# A minibinder against a class II aldolase/adducin family protein

An arginine on a surface helix dominates the site studied here. The starting binder surrounded it with two acidic side chains and several apolar ones. The target was a bacterial class II aldolase/adducin family protein, and the binder a minibinder of 88 residues. All structures and outcomes below were computed: they express how good each interface was predicted to be, and no experiment supports them.

Target sequence: MIQDDVLSNLIAMSNHLGDPALDYAILGEGNTSAKRDDETFWVKASGTNLRTLDESGLVEVRFDRLFELLHSSDISDGAVRAGLTEAKVDPASPGHPSTEAVLHAIALSLDGVHYVGHTHPTAINALTCSAAFETAASGRLFPDEIVSCGPASVIVPYTDPGLPLARAVNGLIDAFIERYNEQPKVILMQNHGLIALGATAHEVQAITAMAVKAARVLQGTYAFGGPHPLSPENVRRIHTRPDEQYRRKRI

Starting binder sequence: DDDDDDDISLESFREFARSGMGAIEGMTPEEREKLLEALKKALEEFEKRKDDKNSPEGYRYEQLIMYLIAYIFFLKRSSSSKKKRRKR

The predicted pose of the binder on its target:
Amino acid sequence: MIQDDVLSNLIAMSNHLGDPALDYAILGEGNTSAKRDDETFWVKASGTNLRTLDESGLVEVRFDRLFELLHSSDISDGAVRAGLTEAKVDPASPGHPSTEAVLHAIALSLDGVHYVGHTHPTAINALTCSAAFETAASGRLFPDEIVSCGPASVIVPYTDPGLPLARAVNGLIDAFIERYNEQPKVILMQNHGLIALGATAHEVQAITAMAVKAARVLQGTYAFGGPHPLSPENVRRIHTRPDEQYRRKRI
Amino acid sequence: DDDDDDDISLESFREFARSGMGAIEGMTPEEREKLLEALKKALEEFEKRKDDKNSPEGYRYEQLIMYLIAYIFFLKRSSSSKKKRRKR
């Protein structure tokens, strides 16, 4: 509710995700966002750095304008840039919204999602850039992965950046919700990176950490003959256990 | 002719998803309905193969199923997710 708490949490989350010791992002990589209310959200400005992000590196943007852009017939780079600028709540504010702001609008529009972290962790991209990506990413490897990251990830094939990618992500989120009857926590984009969706900034951090750990475990399984995922039945059993649902709510 | 006709190229689905999820121009209502019917039929078949206990690779069909569901929703266009998805 209080505006300062949302911005403080978003800044702290961003600085955490940008910690070089975590190896999630370098240079200007990555972008983050937090829902302000049903009409607007904060998103990282282009040309800023997650590690050093402060309030001046955040831009308030409108959901309605970004959804208009998502559905626009004109996908040219110029039209997209203009649409991003027009989405700013305050046109005089400094900074240009992240070029990926439409992805954040899609994610934050989901019920219960209030914070979003998009990063390029080395361990994740070892997977997303691999020939085995879609097969290897389709399973869940251990119970705590399910607890933190849900029963499955949204897996997005390589798609041209900008509106084509945003539309592919949007459609695959719809498919996920239809199949699992819940919001996704993890989106893996081929040759690109990770989007973590959370109710709190801490949840986004926890989801990112677990997804990275799972990618590292997955990579290690190839020294032992490759991954042996939990069966779909075991994934459902773990995901629906009362004690695991209680733990998940306290993240 | 010993090829496993159960396999569908993931690369073909990647191209299909990329090119199909954003474009329906030039498709008549009849063509769209035929494609929708074929996708629903494929979805039913892959659900059966995913659940087949004799197939150690059943989990691989999950992503193919997700692509099919996404494409079906795209072809419907007027269908919105009514489940846990919210818009203002």
């Amino acid at each position: 509710m209080i505006q300062d708490d949302v911005l403080s949490n978003l800044i702290a989350m961003s600085n955490h995700l940008g910690d070089p010791a975590l190896d999630y992002a370098i240079l200007g990589e990555g972008n983050t966002s937090a829902k302000r209310d049903d009409e607007t959200f904060w998103v990282k400005a282009s040309g800023t750095n997650l590690r050093t992000l402060d309030e001046s590196g955040l831009v308030e943007v409108r959901f309605d304008r970004l959804f208009e852009l998502l559905h626009s017939s004109d996908i040219s780079d110029g039209a997209v840039r203009a649409g991003l600028t027009e989405a700013k709540v305050d046109p005089a504010s400094p900074g240009h919204p992240s070029t990926e702001a439409v992805l954040h609008a899609i994610a934050l529009s989901l019920d219960g999602v209030h914070y979003v972290g998009h990063t390029h962790p080395t361990a994740i991209n070892a997977l997303t850039c691999s020939a085995a990506f879609e097969t290897a990413a389709s399973g869940r490897l251990f119970p705590d992965e399910i607890v933190s990251c849900g029963p499955a990830s949204v897996i997005v094939p390589y798609t041209d950046p900008g509106l084509p990618l945003a539309r592919a992500v949007n459609g695959l989120i719809d498919a996920f919700i239809e199949r699992y009857n819940e919001q996704p926590k993890v989106i893996l984009m081929q040759n690109h990176g990770l989007i973590a969706l959370g109710a709190t900034a801490h949840e986004v951090q926890a989801i990112t950490a677990m997804a990275v750990k799972a990618a590292r475990v997955l990579q290690g399984t190839y020294a032992f003959g490759g991954p042996h995922p939990l069966s779909p039945e075991n994934v459902r059993r773990i995901h629906t256990r009362p004690d695991e649902q209680y733990r998940r709510k306290r993240i | 002719d010993d090829d496993d006709d159960d396999d569908i190229s993931l690369e073909s689905f990647r191209e299909f998803a990329r090119s199909g999820m954003g474009a329906i121009e030039g498709m008549t209502p009849e063509e769209r309905e035929k494609l929708l019917e074929a996708l629903k039929k494929a979805l039913e078949e892959f659900e059966k193969r995913k659940d087949d206990k004799n197939s150690p690779e059943g989990y691989r069909y999950e992503q193919l199923i997700m692509y099919l569901i996404a494409y079906i929703f795209f072809l419907k266009r007027s269908s919105s997710s009514k489940k846990k998805r919210r818009k203002r």

The arginine is target Arg179. In the starting model, binder Glu47 (helix 2) and Glu62 (helix 3) formed salt bridges with it, while Ile65, Met66 and Ile69 of helix 3 lay against it. Nearby, binder Tyr67 hydrogen-bonded to target Glu134, and Phe73 and Arg85 reached target Asp174. Each mutant below was built on the running best, at first the starting design.

## p.Tyr67Glu + p.Ala70Leu + p.Arg85Phe

This mutant was much less likely to bind than the running best, by the model, and was not kept. Tyr67 had hydrogen-bonded to Glu134 and packed on Pro157 and Leu172, Ala70 had packed on Leu172, and Arg85, in the C-terminal loop, had paired with Asp174. The mutant had no reliable predicted placement, so its new contacts cannot be read. Glu67 would probably have been repelled by Glu134, but the three replacements were not separated.

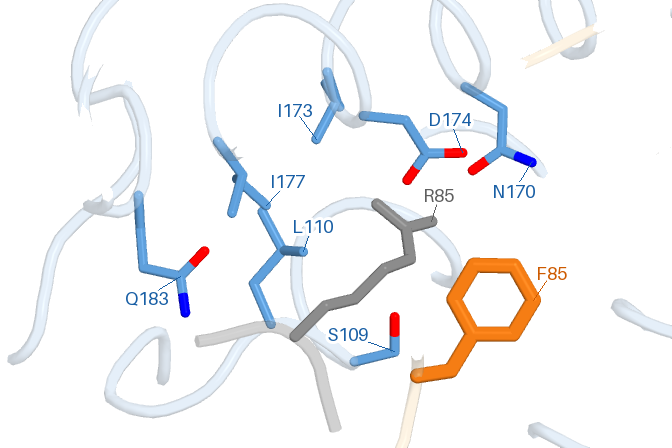
Close-up of p.Arg85Phe, old side chain gray, new one orange and target residues blue, including Leu110, Asn170 and Asp174, with the mutant laid onto the earlier pose. These views use one predicted model apiece and draw its polar contacts as dashes; the description keeps to bonds found in a majority of the models.

## p.Leu10Phe + p.Gln63Met + p.Arg86Lys

The model rated this mutant about as likely to bind as the running best, which stayed in place. On helix 3, Met63 lost the side-chain hydrogen bond to the backbone of Ile155 but packed on Ile155 and Glu134. Lys86 gained a salt bridge with Asp174 as Arg85 lost its own. Phe10, on helix 1, only grazed Glu134. One basic residue probably stood in for another at Asp174.

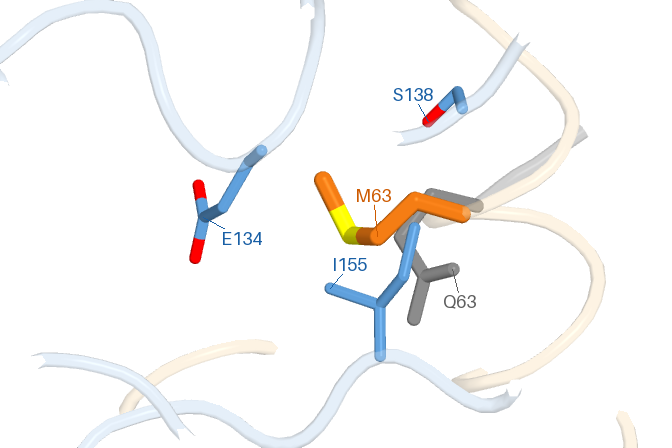
Close-up of p.Gln63Met with target Glu134, Ser138 and Ile155.

## p.Leu10Ile + p.Ser81Ala

Again the mutant was roughly as likely to bind, by the model, and the running best did not change. Residue 10 had no steady target contact before or after. Ser81, in the loop after helix 3, gave up only a marginal touch on Asp174. Elsewhere, Tyr59 lost its packing on Thr135 and Arg85 its hydrogen bond to Asn170. Replacements so far from the target would be expected to matter little.

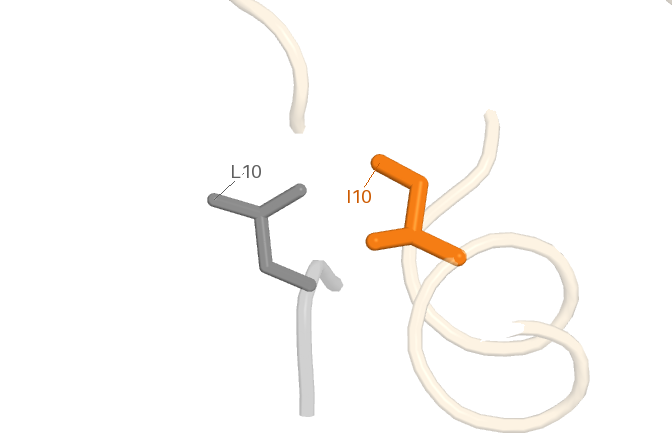
Close-up of p.Leu10Ile, with the old binder laid onto the new pose and no target residue close enough to be drawn.

## p.Glu62Asp + p.Tyr67Met + p.Ala70Arg

Much less likely to bind, by the model, this mutant was set aside. All three positions lie on helix 3 and touched the target: Glu62 held Arg179 and hydrogen-bonded to Tyr180, Tyr67 hydrogen-bonded to Glu134, and Ala70 sat on Leu172. No trustworthy pose was predicted afterwards. Methionine cannot replace tyrosine's hydrogen bond, a plausible part of the loss, though the other replacements may share it.

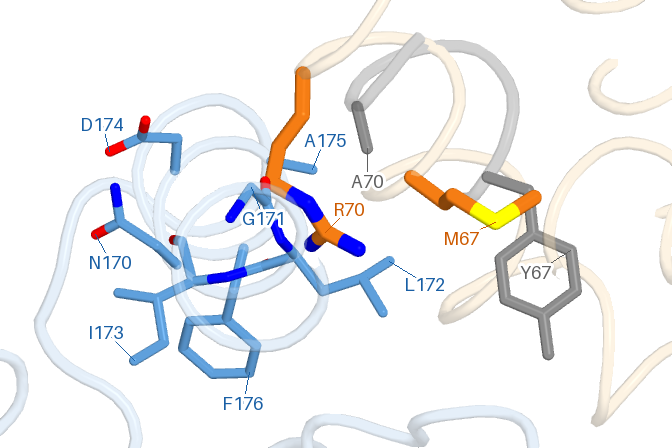
Close-up of p.Ala70Arg and p.Tyr67Met with target Gly171, Leu172 and Asp174, the mutant laid onto the earlier pose.

## p.Phe73Leu + p.Lys82Ser

This mutant was more likely to bind, by the model, and became the running best. Near the end of helix 3, Phe73 had packed on Asp174, Ala175 and Glu178; Leu73 kept only Asp174. Residue 82 touched nothing in either version. Ala17, on helix 1, gained packing on Pro157. With fewer contacts at position 73, the list does not explain the gain.

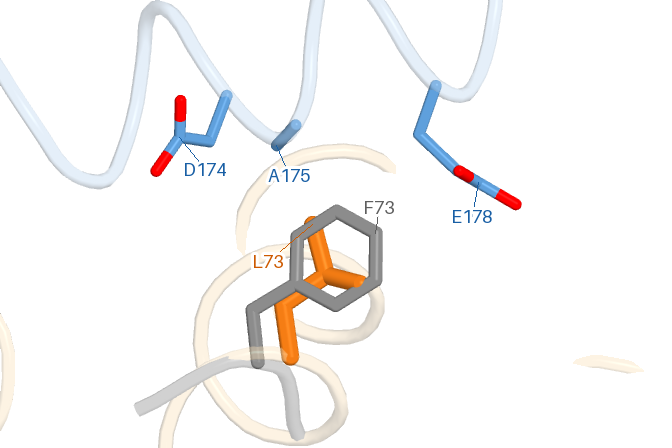
Close-up of p.Phe73Leu with target Asp174, Ala175 and Glu178.

## p.Arg14Met + p.Lys50Glu + p.Leu73Met

By the model, the mutant was less likely to bind, and the running best stood. Met14 lost the salt bridge that Arg14 had made with Glu134. Lys50, on helix 2, had packed on Pro232 with like charges at Arg179 and Arg236 close by; Glu50 made no salt bridge with either and only brushed Ser231 and Pro232. Met73 added Glu178 to Asp174. The pose shifted, bringing a salt bridge from Lys40 to Glu178 but costing Tyr59 its packing on Pro229. The contacts do not single out a cause.

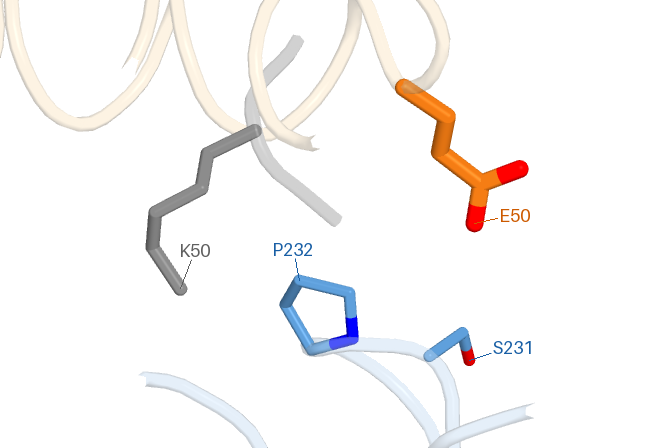
Close-up of p.Lys50Glu with target Ser231 and Pro232, the old binder laid onto the new pose.

## p.Gly58Arg + p.Tyr59Phe + p.Ser81Ala

More likely to bind than its predecessor, by the model, this mutant became the running best. Tyr59, near the start of helix 3, had packed only on Pro229; Phe59 packed on Thr135, Ser138, Gly139 and Pro229. Arg58 and Ala81 made no steady contact. Helix 1 also moved: Phe13 settled on Pro157, Ala168 and Leu172, while Arg14 lost its salt bridge with Glu134. Dropping the tyrosine's hydroxyl may suit this largely uncharged patch.

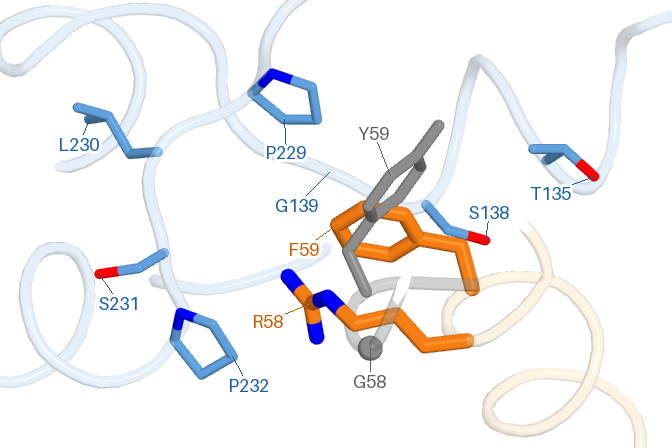
Close-up of p.Tyr59Phe and p.Gly58Arg with target Thr135, Ser138, Gly139 and Pro229.

## p.Asp3Glu + p.Glu37Lys + p.Arg77Tyr

The model made this mutant less likely to bind, so it was not carried forward. Residues 3 and 37 were clear of the target throughout. Arg77, on helix 3, had formed a salt bridge with Asp174, whereas Tyr77 made no steady contact; an uncharged side chain cannot replace that charge pair, which may have contributed. Phe13 also lost all three of its new partners, although Arg14 regained Glu134.

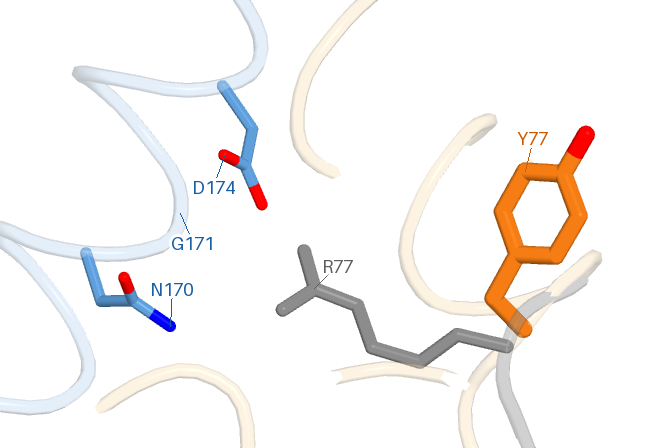
Close-up of p.Arg77Tyr with target Asn170, Gly171 and Asp174.

## p.Met21Tyr + p.Tyr61Ser + p.Leu64Tyr

This mutant was much less likely to bind, by the model, and the running best remained. None of the three original side chains, one in the loop after helix 1 and two on helix 3, had a steady target contact. The replacements left no dependable pose, so the contacts cannot explain the drop.

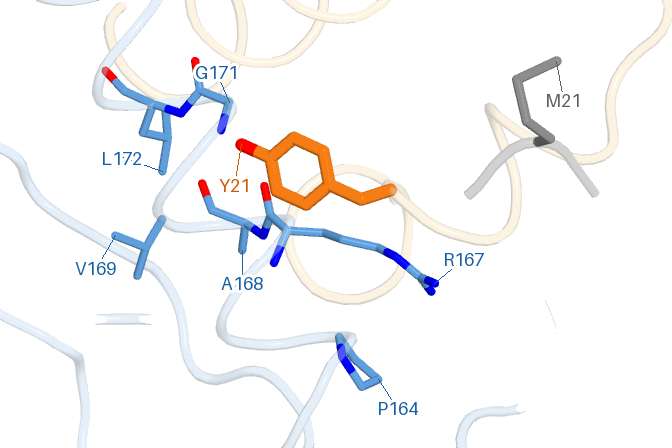
Close-up of p.Met21Tyr with target Arg167, Ala168 and Leu172, the mutant laid onto the earlier pose.

## p.Leu10Phe + p.Glu47Asp + p.Leu73Phe

Here too the mutant was much less likely to bind, by the model, and was dropped. Asp47 kept the salt bridge with Arg179. Phe10 exchanged Pro157 for Glu134, and Phe73 kept Asp174 but lost Glu178. Arg14 regained its salt bridge with Glu134, while Phe13 and Ala17 came away from Ala168. Apolar aromatic rings beside acidic residues may have been a poor match, but the replacements were not tested apart.

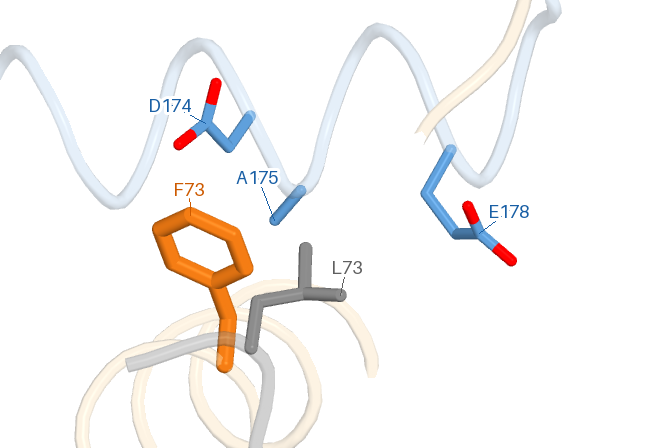
Close-up of p.Leu73Phe with target Asp174, Ala175 and Glu178.

## p.Gln63His + p.Met66Asn + p.Arg86Asn

The mutant was less likely to bind, by the model, leaving the running best as it was. It nevertheless gained hydrogen bonds: His63 to Ser138 and the backbone of Glu134, and Asn66 to the backbones of Leu172 and Phe176. His63 lost the bond to the backbone of Ile155, and Asn66 no longer packed on Phe176. Asn86 merely skimmed Asp64 and Phe67. Polar Asn66 was probably a weaker partner for the phenylalanine than methionine, though Phe13 also lost its contacts.

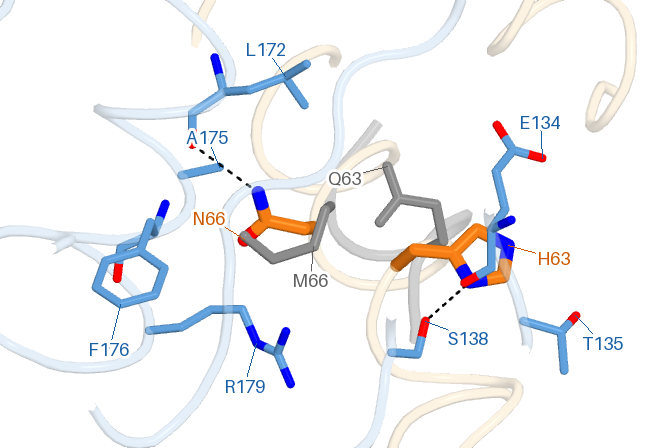
Close-up of p.Met66Asn and p.Gln63His with target Glu134, Ser138, Phe176 and Arg179.

## p.Phe59Ile + p.Leu73His

Much less likely to bind, by the model, this mutant was rejected. Ile59 kept Ser138 and Pro229 but lost Thr135 and Gly139. His73 retained Asp174 and Glu178 and added a hydrogen bond to Glu178. Phe13 again left Pro157, Ala168 and Leu172. The smaller, non-aromatic isoleucine may have covered its patch less well, but the histidine's share is unknown.

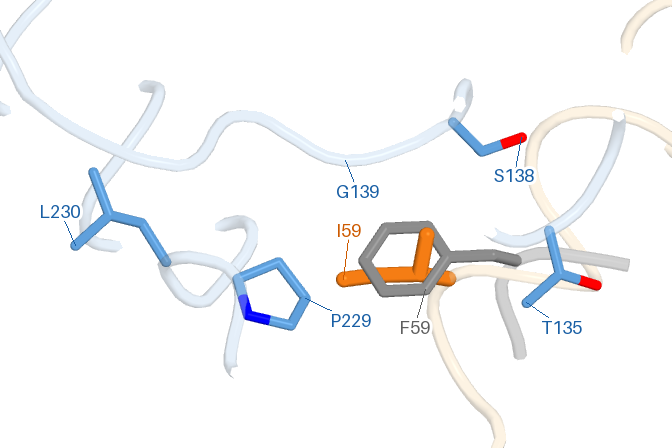
Close-up of p.Phe59Ile with target Thr135, Ser138, Gly139 and Pro229.

## p.Lys50Gln + p.Glu62Ala + p.Arg88His

By the model, this mutant was much less likely to bind, and the running best held. Glu62 had formed a salt bridge with Arg179. Arg88, in the C-terminal loop, had paired with Asp174, hydrogen-bonded to Asn170 and packed on Phe67, Ile106 and Leu110. Gln50 removed a positive charge near Arg179, yet no reliable pose emerged. Alanine cannot pair with Arg179, a likely but unisolated contribution.

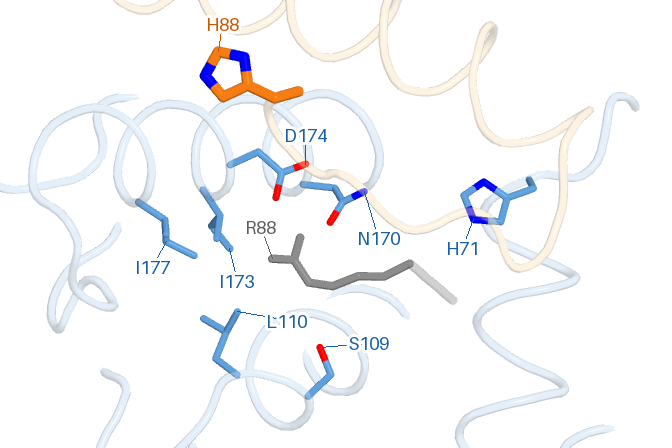
Close-up of p.Arg88His with target Leu110, Asn170 and Asp174, the mutant laid onto the earlier pose.

## p.Met66Phe + p.Arg88Asn

This mutant was less likely to bind, by the model, and was not adopted. Phe66 kept Ala175, Phe176 and Arg179 and added Tyr180. Asn88, by contrast, lost every contact of Arg88 and only skimmed Asp111. Uncharged asparagine cannot form the salt bridge with Asp174, which probably weighed against the mutant.

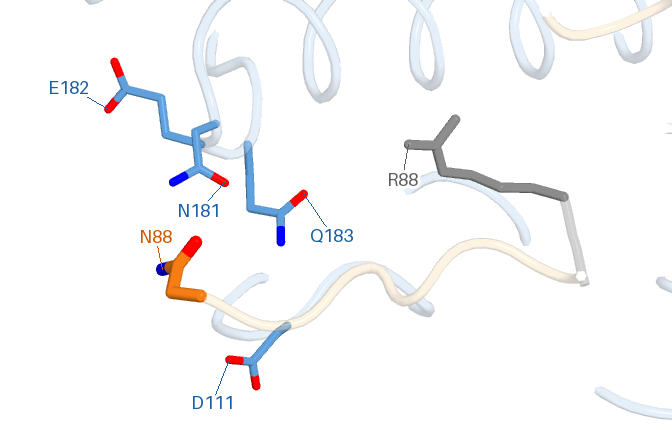
Close-up of p.Arg88Asn with target Asp111, Asn181 and Gln183, the old binder laid onto the new pose.

## p.Ser19Gln + p.Ala42Leu + p.Leu64Tyr

The mutant was more likely to bind, by the model, and became the running best. Ser19, in the loop after helix 1, had hardly met Arg167; Gln19 packed on it and hydrogen-bonded to its backbone. Leu42 and Tyr64 made no steady contact, and Tyr67 gained packing on Leu172. The longer, polar glutamine plausibly helped, though the other two replacements cannot be excluded.

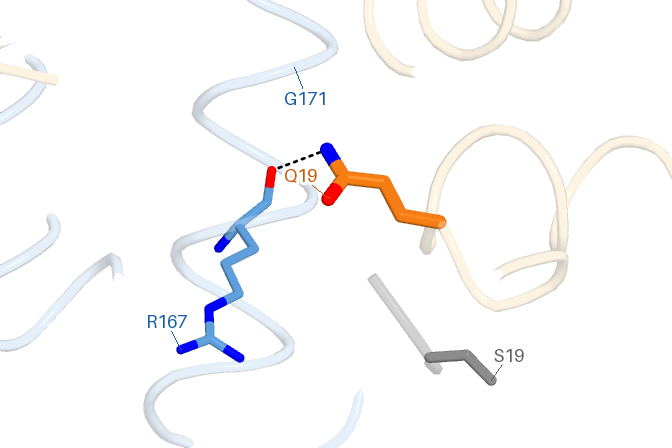
Close-up of p.Ser19Gln with target Arg167 and Gly171, the old binder laid onto the new pose.

## The final design

This last mutant was the overall best, much more likely to bind than the starting design, by the model, with a confidently predicted interface.

Final binder sequence: DDDDDDDISLESFREFARQGMGAIEGMTPEEREKLLEALKKLLEEFEKRKDDKNSPERFRYEQYIMYLIAYILFLKRSSSASKKRRKR

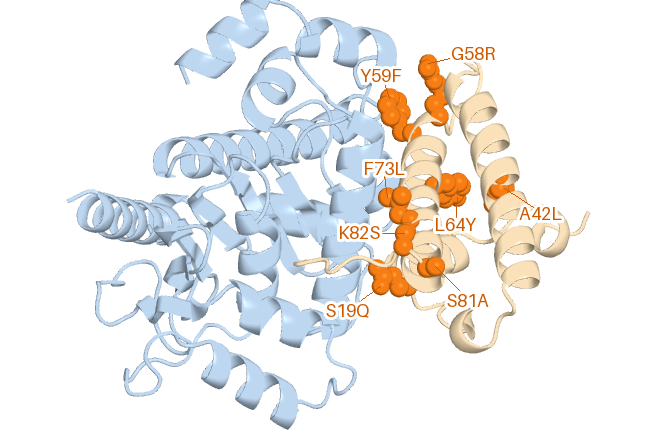
The whole final complex, target pale blue and binder pale orange, with side chains that differ from the start as orange spheres.

## What this surface asks of a binder

The predictions favor acidic side chains facing target Arg179. Glu47 and Glu62 filled that role, and all mutants altering either one fared much worse, though always alongside other replacements. Asp174 calls for a basic partner: Arg88 supplied it in the final design, and both mutants that replaced it lost ground. Beside it, leucine at 73 was favored over phenylalanine, methionine and histidine, again in combination.

Between these charges the surface wants apolar cover. Phenylalanine at 59 suited Ser138, Gly139 and Pro229 better than tyrosine or isoleucine appeared to, and methionine at 66 suited Ala175 and Phe176. Tyr67 joined both chemistries, hydrogen-bonding to Glu134 while packing on Pro157 and Leu172. Small Ala70 fitted against Leu172. Gln19 is a promising polar contact at Arg167.

Some positions were more forgiving: methionine at 63 cost little, and the Arg14 salt bridge with Glu134 came and went without tracking the outcome. The predictions advise against removing the charges that meet Arg179 and Asp174, placing an acid near Glu134, or enlarging residue 70. They also caution against judging a mutant by its number of contacts, since added hydrogen bonds did not rescue weaker designs.